A phenylalanine is the residue to notice first on this face of the target, the cytidine deaminase from Coprothermobacter, a member of the enzyme family that converts cytidine to uridine. The binder is a nanobody. Its complexes and the verdicts on them are all computed; nothing here has been measured.

Target: MTNEELIRKYDDLISAAKSARENAVAPFSNFRVGAALLGKSGKVYLGANMEPAVMNLGLCAERTALFSALAQGEKEFEAIAVYAGTEQPGYPCGGCRQVFSDLAPNVLWLLVGDKEVKIETLESMLPNRFVLEDLRR

Starting binder: EVQLVESGGGLVQTGGSLRLSCTASGSISDFWFIGWYRQVPGTQYELVAGILSFGAINYEDSVKGRFTISRDNAKNTLYLQMNSLKPEDTGMYYCAGLDQDSWRPSWGQGTQVTVSS

Binder residues are numbered straight along the chain, not by an antibody scheme. The phenylalanine is target Phe31. In the starting model, binder Phe33, Leu52, Ala56 and Asn58 all lean on it. Nearby, binder Trp103 covers target Gly58, Leu59 and Cys60, while binder Leu98 reaches target Phe28 and Met55. Each step below changes the current lead, and a change is kept only if the modelled interaction improves.

## Step 1: F54N + L98I + Q100G + P105D

Problem: What happens when one CDR2 residue and three CDR3 residues of the starting binder are replaced together?

Solution: The modelled interaction gets stronger, and this version becomes the current lead. Phe54 rested on target Gly90; Asn54 instead hydrogen-bonds to target Thr86 and, through its side chain, to the backbone of Gln88. Ile98 keeps Leu98's contacts with Phe28 and Met55. Gly100 touches the target as lightly as Gln100 did, and Asp105 adds Phe28 to Pro105's contact with Met55. Asn54's polarity probably suits its new partners, but the four replacements can't be credited separately.

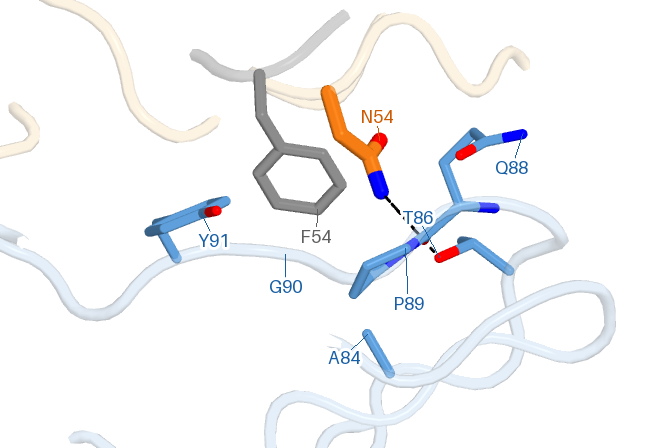
Replacement F54N near target Thr86, Gln88 and Gly90, with the old side chain in gray, the new one in orange and the target's residues in blue. In every panel, a dashed line is a polar contact in that particular model; the text goes by what most predictions agree on, which may be fewer bonds.

## Step 2: G100L

Problem: How does the CDR3 loop respond when Gly100 gains a leucine side chain?

Solution: The modelled interaction gets weaker, so the lead keeps Gly100. Oddly, the contacts look richer: Leu100 rests against target Cys93, its backbone bonds with that of Gly94, and binder Arg104 settles on target Asn56. Glycine had only grazed Cys93, Gly94 and Gly95. The contacts don't explain the loss; perhaps leucine's bulk carries a cost they don't show.

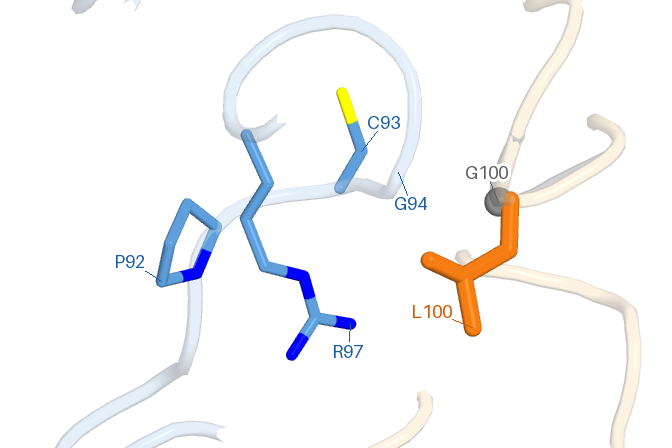
Replacement G100L beside target Cys93 and Gly94.

## Step 3: G97N + D105E

Problem: Can two CDR3 positions, Gly97 and Asp105, take slightly larger side chains?

Solution: The modelled interaction gets much weaker, and the lead stands. Gly97 lightly touches target Phe28, and Asp105 sits against Phe28 and Met55. With both replacements, the model no longer places the binder reliably, so the new contacts can't be read. Glutamate keeps aspartate's charge, so added size is the likelier trouble, though the pair doesn't show at which position.

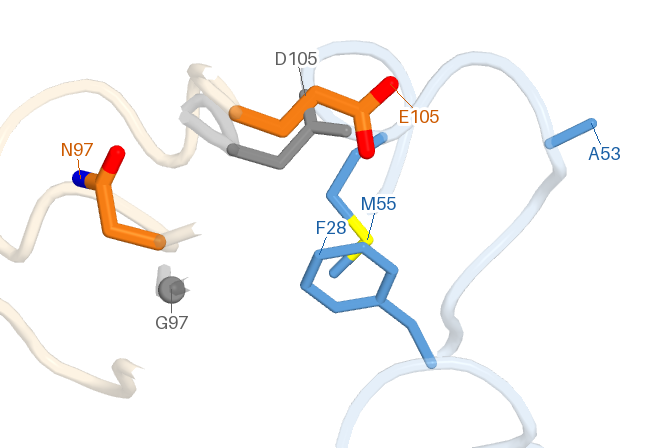
Replacements G97N and D105E near target Phe28 and Met55.

## Step 4: N58Y + I98H

Problem: What do a tyrosine in CDR2 and a histidine in CDR3 do together?

Solution: The modelled interaction gets weaker, and neither replacement is kept. Tyr58 holds Asn58's contact with target Phe31 and adds Gly85. His98, however, loses Ile98's grip on Phe28 and Met55. The binder also shifts: Trp32 gains contacts with Phe31, Cys93 and the backbone of Tyr91, while Tyr37 loses its hydrogen bond to the backbone of Phe28. Histidine is more polar than isoleucine and may suit that greasy pair less well, but the two changes remain entangled.

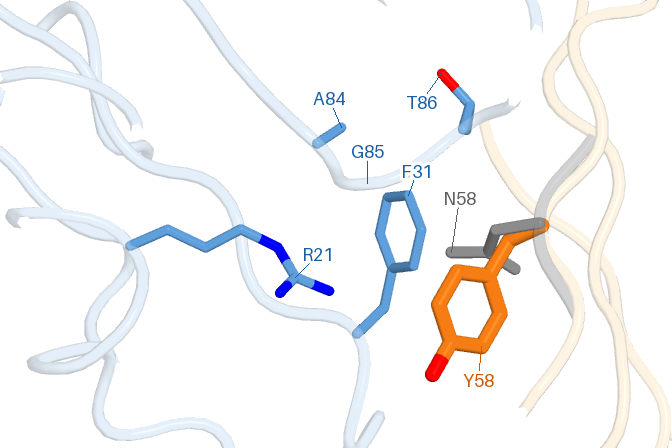
Replacement N58Y near target Phe31 and Gly85, with the old binder laid onto the new pose.

## Step 5: L52I + A56W

Problem: How do two CDR2 replacements, one subtle and one very large, affect the complex?

Solution: The modelled interaction gets much weaker, and the lead is unchanged. Leu52 and Ala56 both rest on target Phe31, and Ala56 also meets Thr86. The prediction for the double variant is too uncertain to show what replaces those contacts. Tryptophan is far bigger than alanine and may not fit here, but L52I could contribute too.

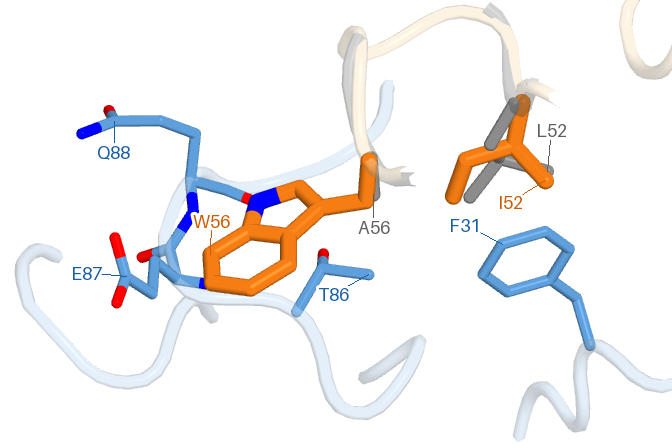
Replacements L52I and A56W near target Phe31 and Thr86, with the variant laid onto the earlier pose.

## Step 6: G50R + G100V

Problem: What if two glycines, Gly50 in CDR2 and Gly100 in CDR3, both gain side chains?

Solution: The modelled interaction gets much weaker, and both glycines stay. Gly50 only brushes target Phe31, and Gly100 has light contact with Cys93, Gly94 and Gly95. The variant's placement is unreliable, so its contacts say nothing firm. Both sites may lack room for larger side chains, though either replacement could be responsible.

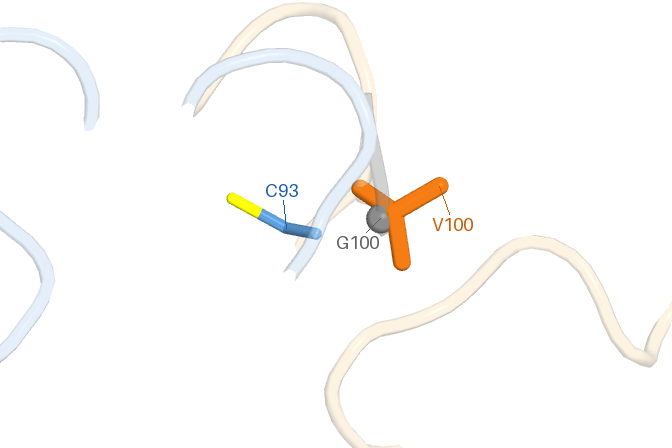
Replacement G100V near target Cys93, with the variant laid onto the earlier pose.

## Step 7: D101S + R104T

Problem: What changes when two charged CDR3 residues become small, neutral, polar ones?

Solution: The modelled interaction gets stronger, and the pair joins the current lead. Asp101's side chain had bonded to the backbone of target Gly94. Ser101 bonds through its own backbone to target Arg63 and through its side chain to the backbone of Gly95. Thr104 keeps Arg104's slight contact with Asn56 and adds a slight one with Met55. Serine's small, neutral side chain plausibly suits this tight spot, though the credit is shared.

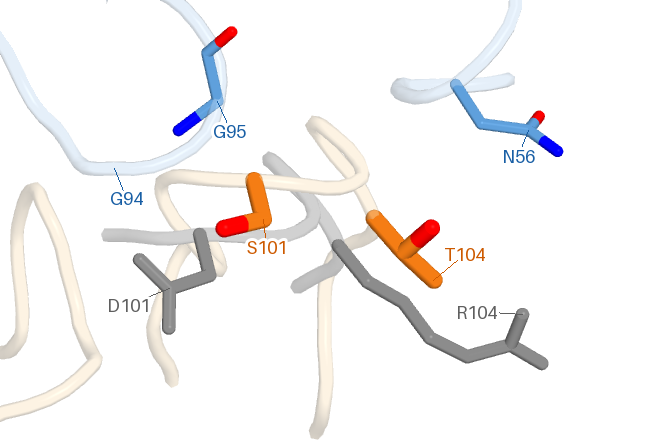
Replacements D101S and R104T near target Asn56, Gly94 and Gly95.

## Step 8: F33T + A56G + G100R + S101E

Problem: How does the complex respond to four replacements spread over all three CDRs?

Solution: The modelled interaction gets much weaker, and all four are dropped. In the lead, Phe33 covers target Phe28, Ser29 and Phe31; Ala56 meets Phe31 and Thr86; and the backbones of Gly100 and Ser101 both bond to Arg63. None of this can be traced in the variant, whose position is uncertain. Losing Phe33's aromatic ring beside two target phenylalanines is one plausible cost among several.

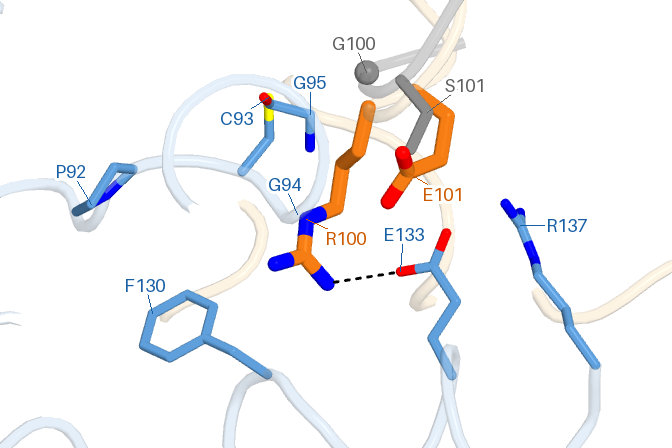
Replacements G100R and S101E near target Cys93, Gly94 and Gly95.

## Step 9: S53D

Problem: What does a negative charge do at Ser53, in CDR2?

Solution: The modelled interaction gets stronger, and Asp53 enters the current lead. Ser53 had no lasting contact with the target, and Asp53 merely skims Tyr91. Elsewhere, binder Trp32 now reaches Phe31 and Thr104 sits more firmly on Asn56. As the only replacement, S53D earns the credit, but such light contact doesn't really explain the gain.

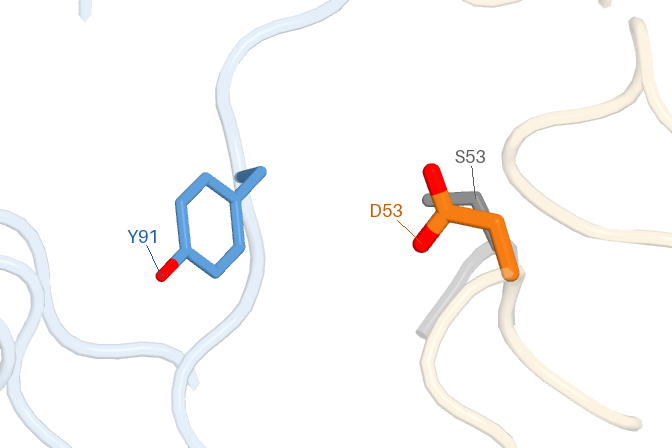
Replacement S53D near target Tyr91.

## Step 10: G50Y + W103I

Problem: What follows when Gly50 becomes tyrosine and the CDR3 tryptophan becomes isoleucine?

Solution: The modelled interaction gets much weaker, and the lead holds. Trp103 covers target Asn49, Met55, Gly58, Leu59 and Cys60, its side chain bonds to the backbone of Met50, and its backbone pairs with that of Asn56. The variant has no dependable placement. Isoleucine can't form that side-chain hydrogen bond, a likely loss, but G50Y may also do harm.

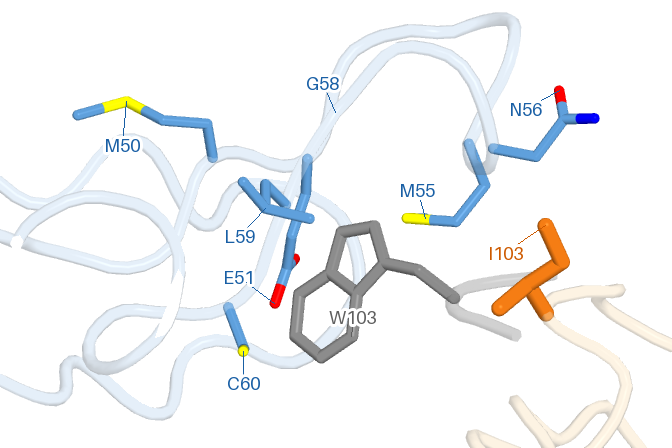
Replacement W103I near target Met50, Met55, Leu59 and Cys60, with the variant laid onto the earlier pose.

## Step 11: T104I

Problem: Does Thr104 in CDR3 tolerate a greasier side chain of similar shape?

Solution: The modelled interaction gets much weaker, and threonine stays. Thr104 rests on target Asn56; Ile104 finds no lasting partner. The binder shifts, with Trp32 leaving Ser29 and Phe31 for a hydrogen bond to the backbone of Tyr91, and Phe33 losing Phe28. Isoleucine lacks threonine's hydroxyl, which may make it a poorer neighbour for polar Asn56.

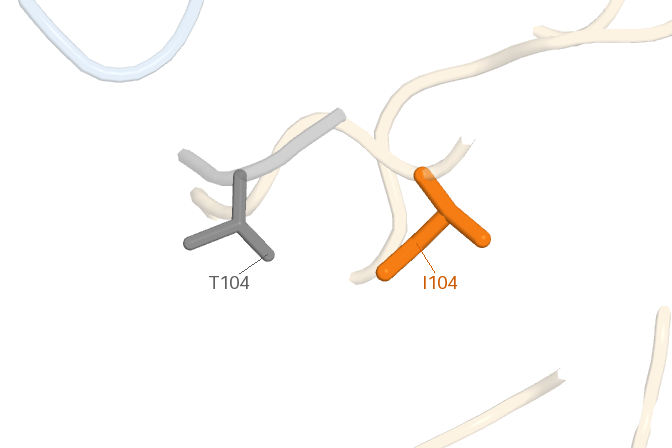
Replacement T104I, with the old binder laid onto the new pose and no target residue close enough to be drawn.

## Step 12: W32Y + F33M + L52N + T104V

Problem: What happens when four contact residues across the three CDRs change at once?

Solution: The modelled interaction gets much weaker, and none is carried forward. Trp32 touches target Ser29, Phe31 and Val33; Phe33 covers Phe28, Ser29 and Phe31; Leu52 also leans on Phe31; and Thr104 meets Asn56. The variant can't be positioned with any certainty. Polar asparagine is probably a poor match for Phe31, but no single replacement can be blamed.

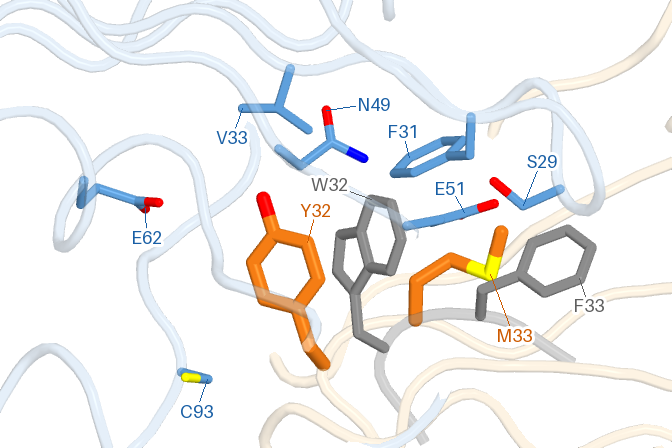
Replacements W32Y and F33M near target Ser29, Phe31 and Val33.

## Step 13: S101R

Problem: What does a long, positively charged side chain do at Ser101?

Solution: The modelled interaction gets much weaker, and Ser101 remains. Its backbone bond to target Arg63 and side-chain bond to the backbone of Gly95 both vanish, leaving Arg101 with slight contact to Gly94 and Gly95. Trp32 also lets go of Phe31. Arginine is probably too large or too charged for a site where serine sits closely.

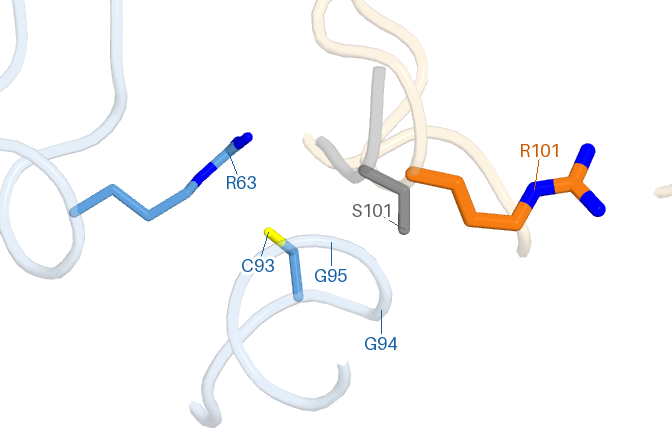
Replacement S101R near target Arg63, Gly94 and Gly95.

## Step 14: G100P

Problem: Can rigid proline stand in for flexible Gly100?

Solution: The modelled interaction gets much weaker, and glycine stays. Pro100 gains contact with target Cys93, but the backbone bond from Gly100 to Arg63 is gone, and Ile98 loses Glu51. Proline's stiff ring seems ill suited to a position that works through its backbone.

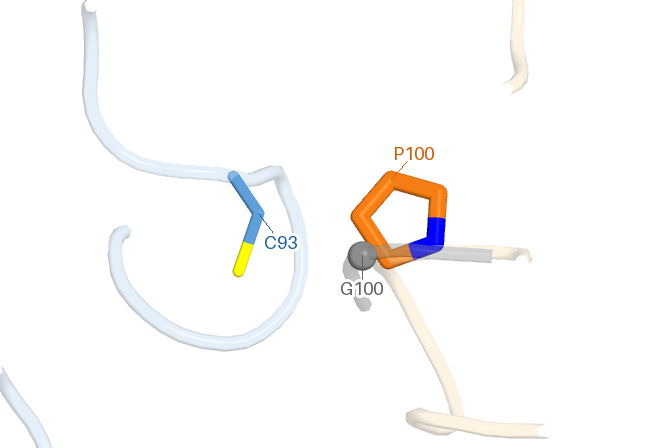
Replacement G100P near target Cys93.

## Step 15: N54F + S101D

Problem: What if positions 54 and 101 return to the residues of the starting binder?

Solution: The modelled interaction gets much weaker, and the lead keeps Asn54 and Ser101. Asn54 bonds to target Thr86 and the backbone of Gln88 and rests on Gly90; Ser101 bonds to Arg63 and Gly95. The variant's pose is too doubtful to compare. Phenylalanine's side chain can't replace asparagine's hydrogen bonds, a probable cost, though S101D changes alongside it.

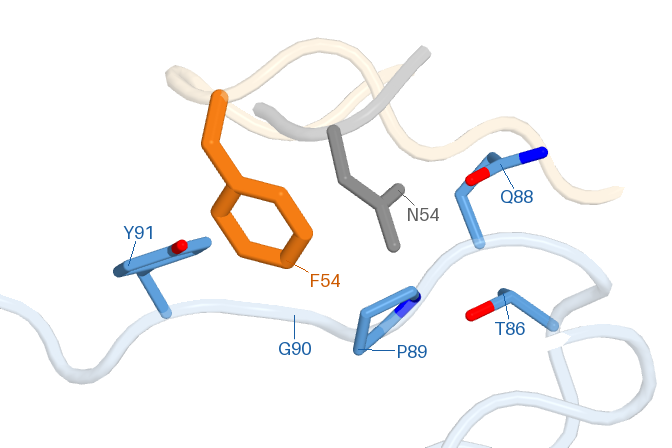
Replacement N54F near target Thr86, Gln88 and Gly90.

## Step 16: A96N

Problem: How sensitive is Ala96, at the start of CDR3, to a larger polar side chain?

Solution: The modelled interaction gets much weaker, and alanine is retained. Ala96 has only a glancing contact with target Phe28, and the model loses its firm placement once asparagine arrives. Asparagine's size or polarity may be unwelcome there, but so slight a contact can't account for so large a drop.

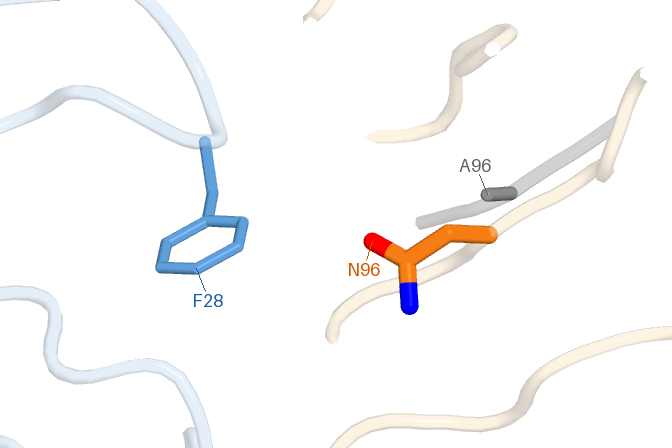
Replacement A96N near target Phe28.

## Step 17: W32Y + G97E

Problem: What do a smaller aromatic ring in CDR1 and a charge in CDR3 do together?

Solution: The modelled interaction gets much weaker, and the lead is untouched. Trp32 spans target Ser29, Phe31 and Val33, and Gly97 brushes Phe28. The variant settles into no trustworthy position. A charged glutamate beside Phe28 is a plausible problem, but the smaller ring of Tyr32 could matter as well.

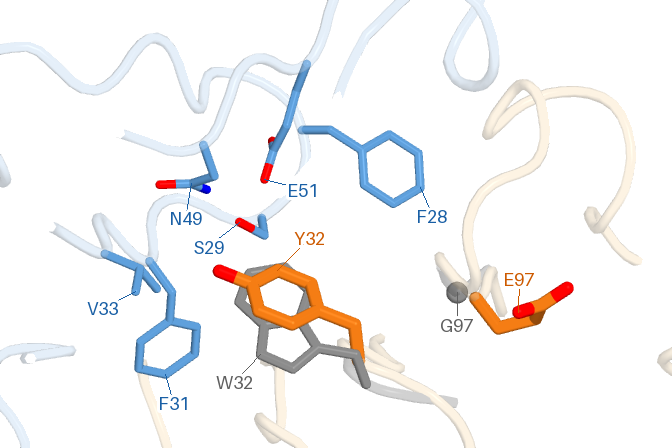
Replacements W32Y and G97E near target Phe28, Ser29, Phe31 and Val33, with the variant laid onto the earlier pose.

## The design that leads

The best design overall is the one reached at step 9. It carries S53D, F54N, L98I, Q100G, D101S, R104T and P105D, and its modelled interaction is much stronger than the starting binder's.

Final binder: EVQLVESGGGLVQTGGSLRLSCTASGSISDFWFIGWYRQVPGTQYELVAGILDNGAINYEDSVKGRFTISRDNAKNTLYLQMNSLKPEDTGMYYCAGIDGSSWTDSWGQGTQVTVSS

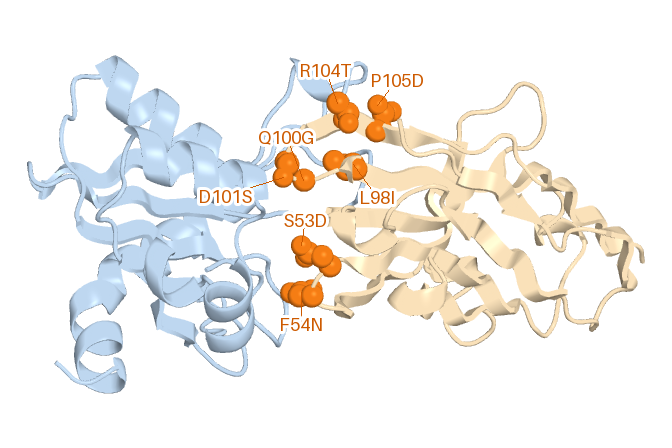
The whole final complex, with the target in pale blue, the binder in pale orange and the side chains that differ from the start as orange spheres.

## What this target wants from a binder

The predictions favor a greasy, aromatic cover over target Phe28 and Phe31. Binder Trp32, Phe33, Leu52 and Ile98 supply it, and Trp103 does the same around Met55, Leu59 and Cys60. Every replacement tried at these five positions after step 1 weakens the modelled interaction, but always in company, so their separate importance is unproven.

The clearest lessons come from single replacements. Position 100 favors glycine: leucine hurts and proline hurts more. Position 101 favors small, neutral serine over arginine, with acidic residues also failing in combinations. Position 104 favors threonine over isoleucine, position 96 favors alanine over asparagine, and position 53 gains from aspartate for reasons the contacts leave open.

Other advice is more tentative. Asparagine at 54 suits the polar stretch around Thr86 and Gln88, and aspartate at 105 sits well by Phe28 and Met55. Glycine at 50 and 97 and alanine at 56 look best left small. What the predictions most consistently warn against is adding bulk where CDR3 runs close to the target; extra contacts there, as G100L and G100P show, don't guarantee a stronger modelled interaction.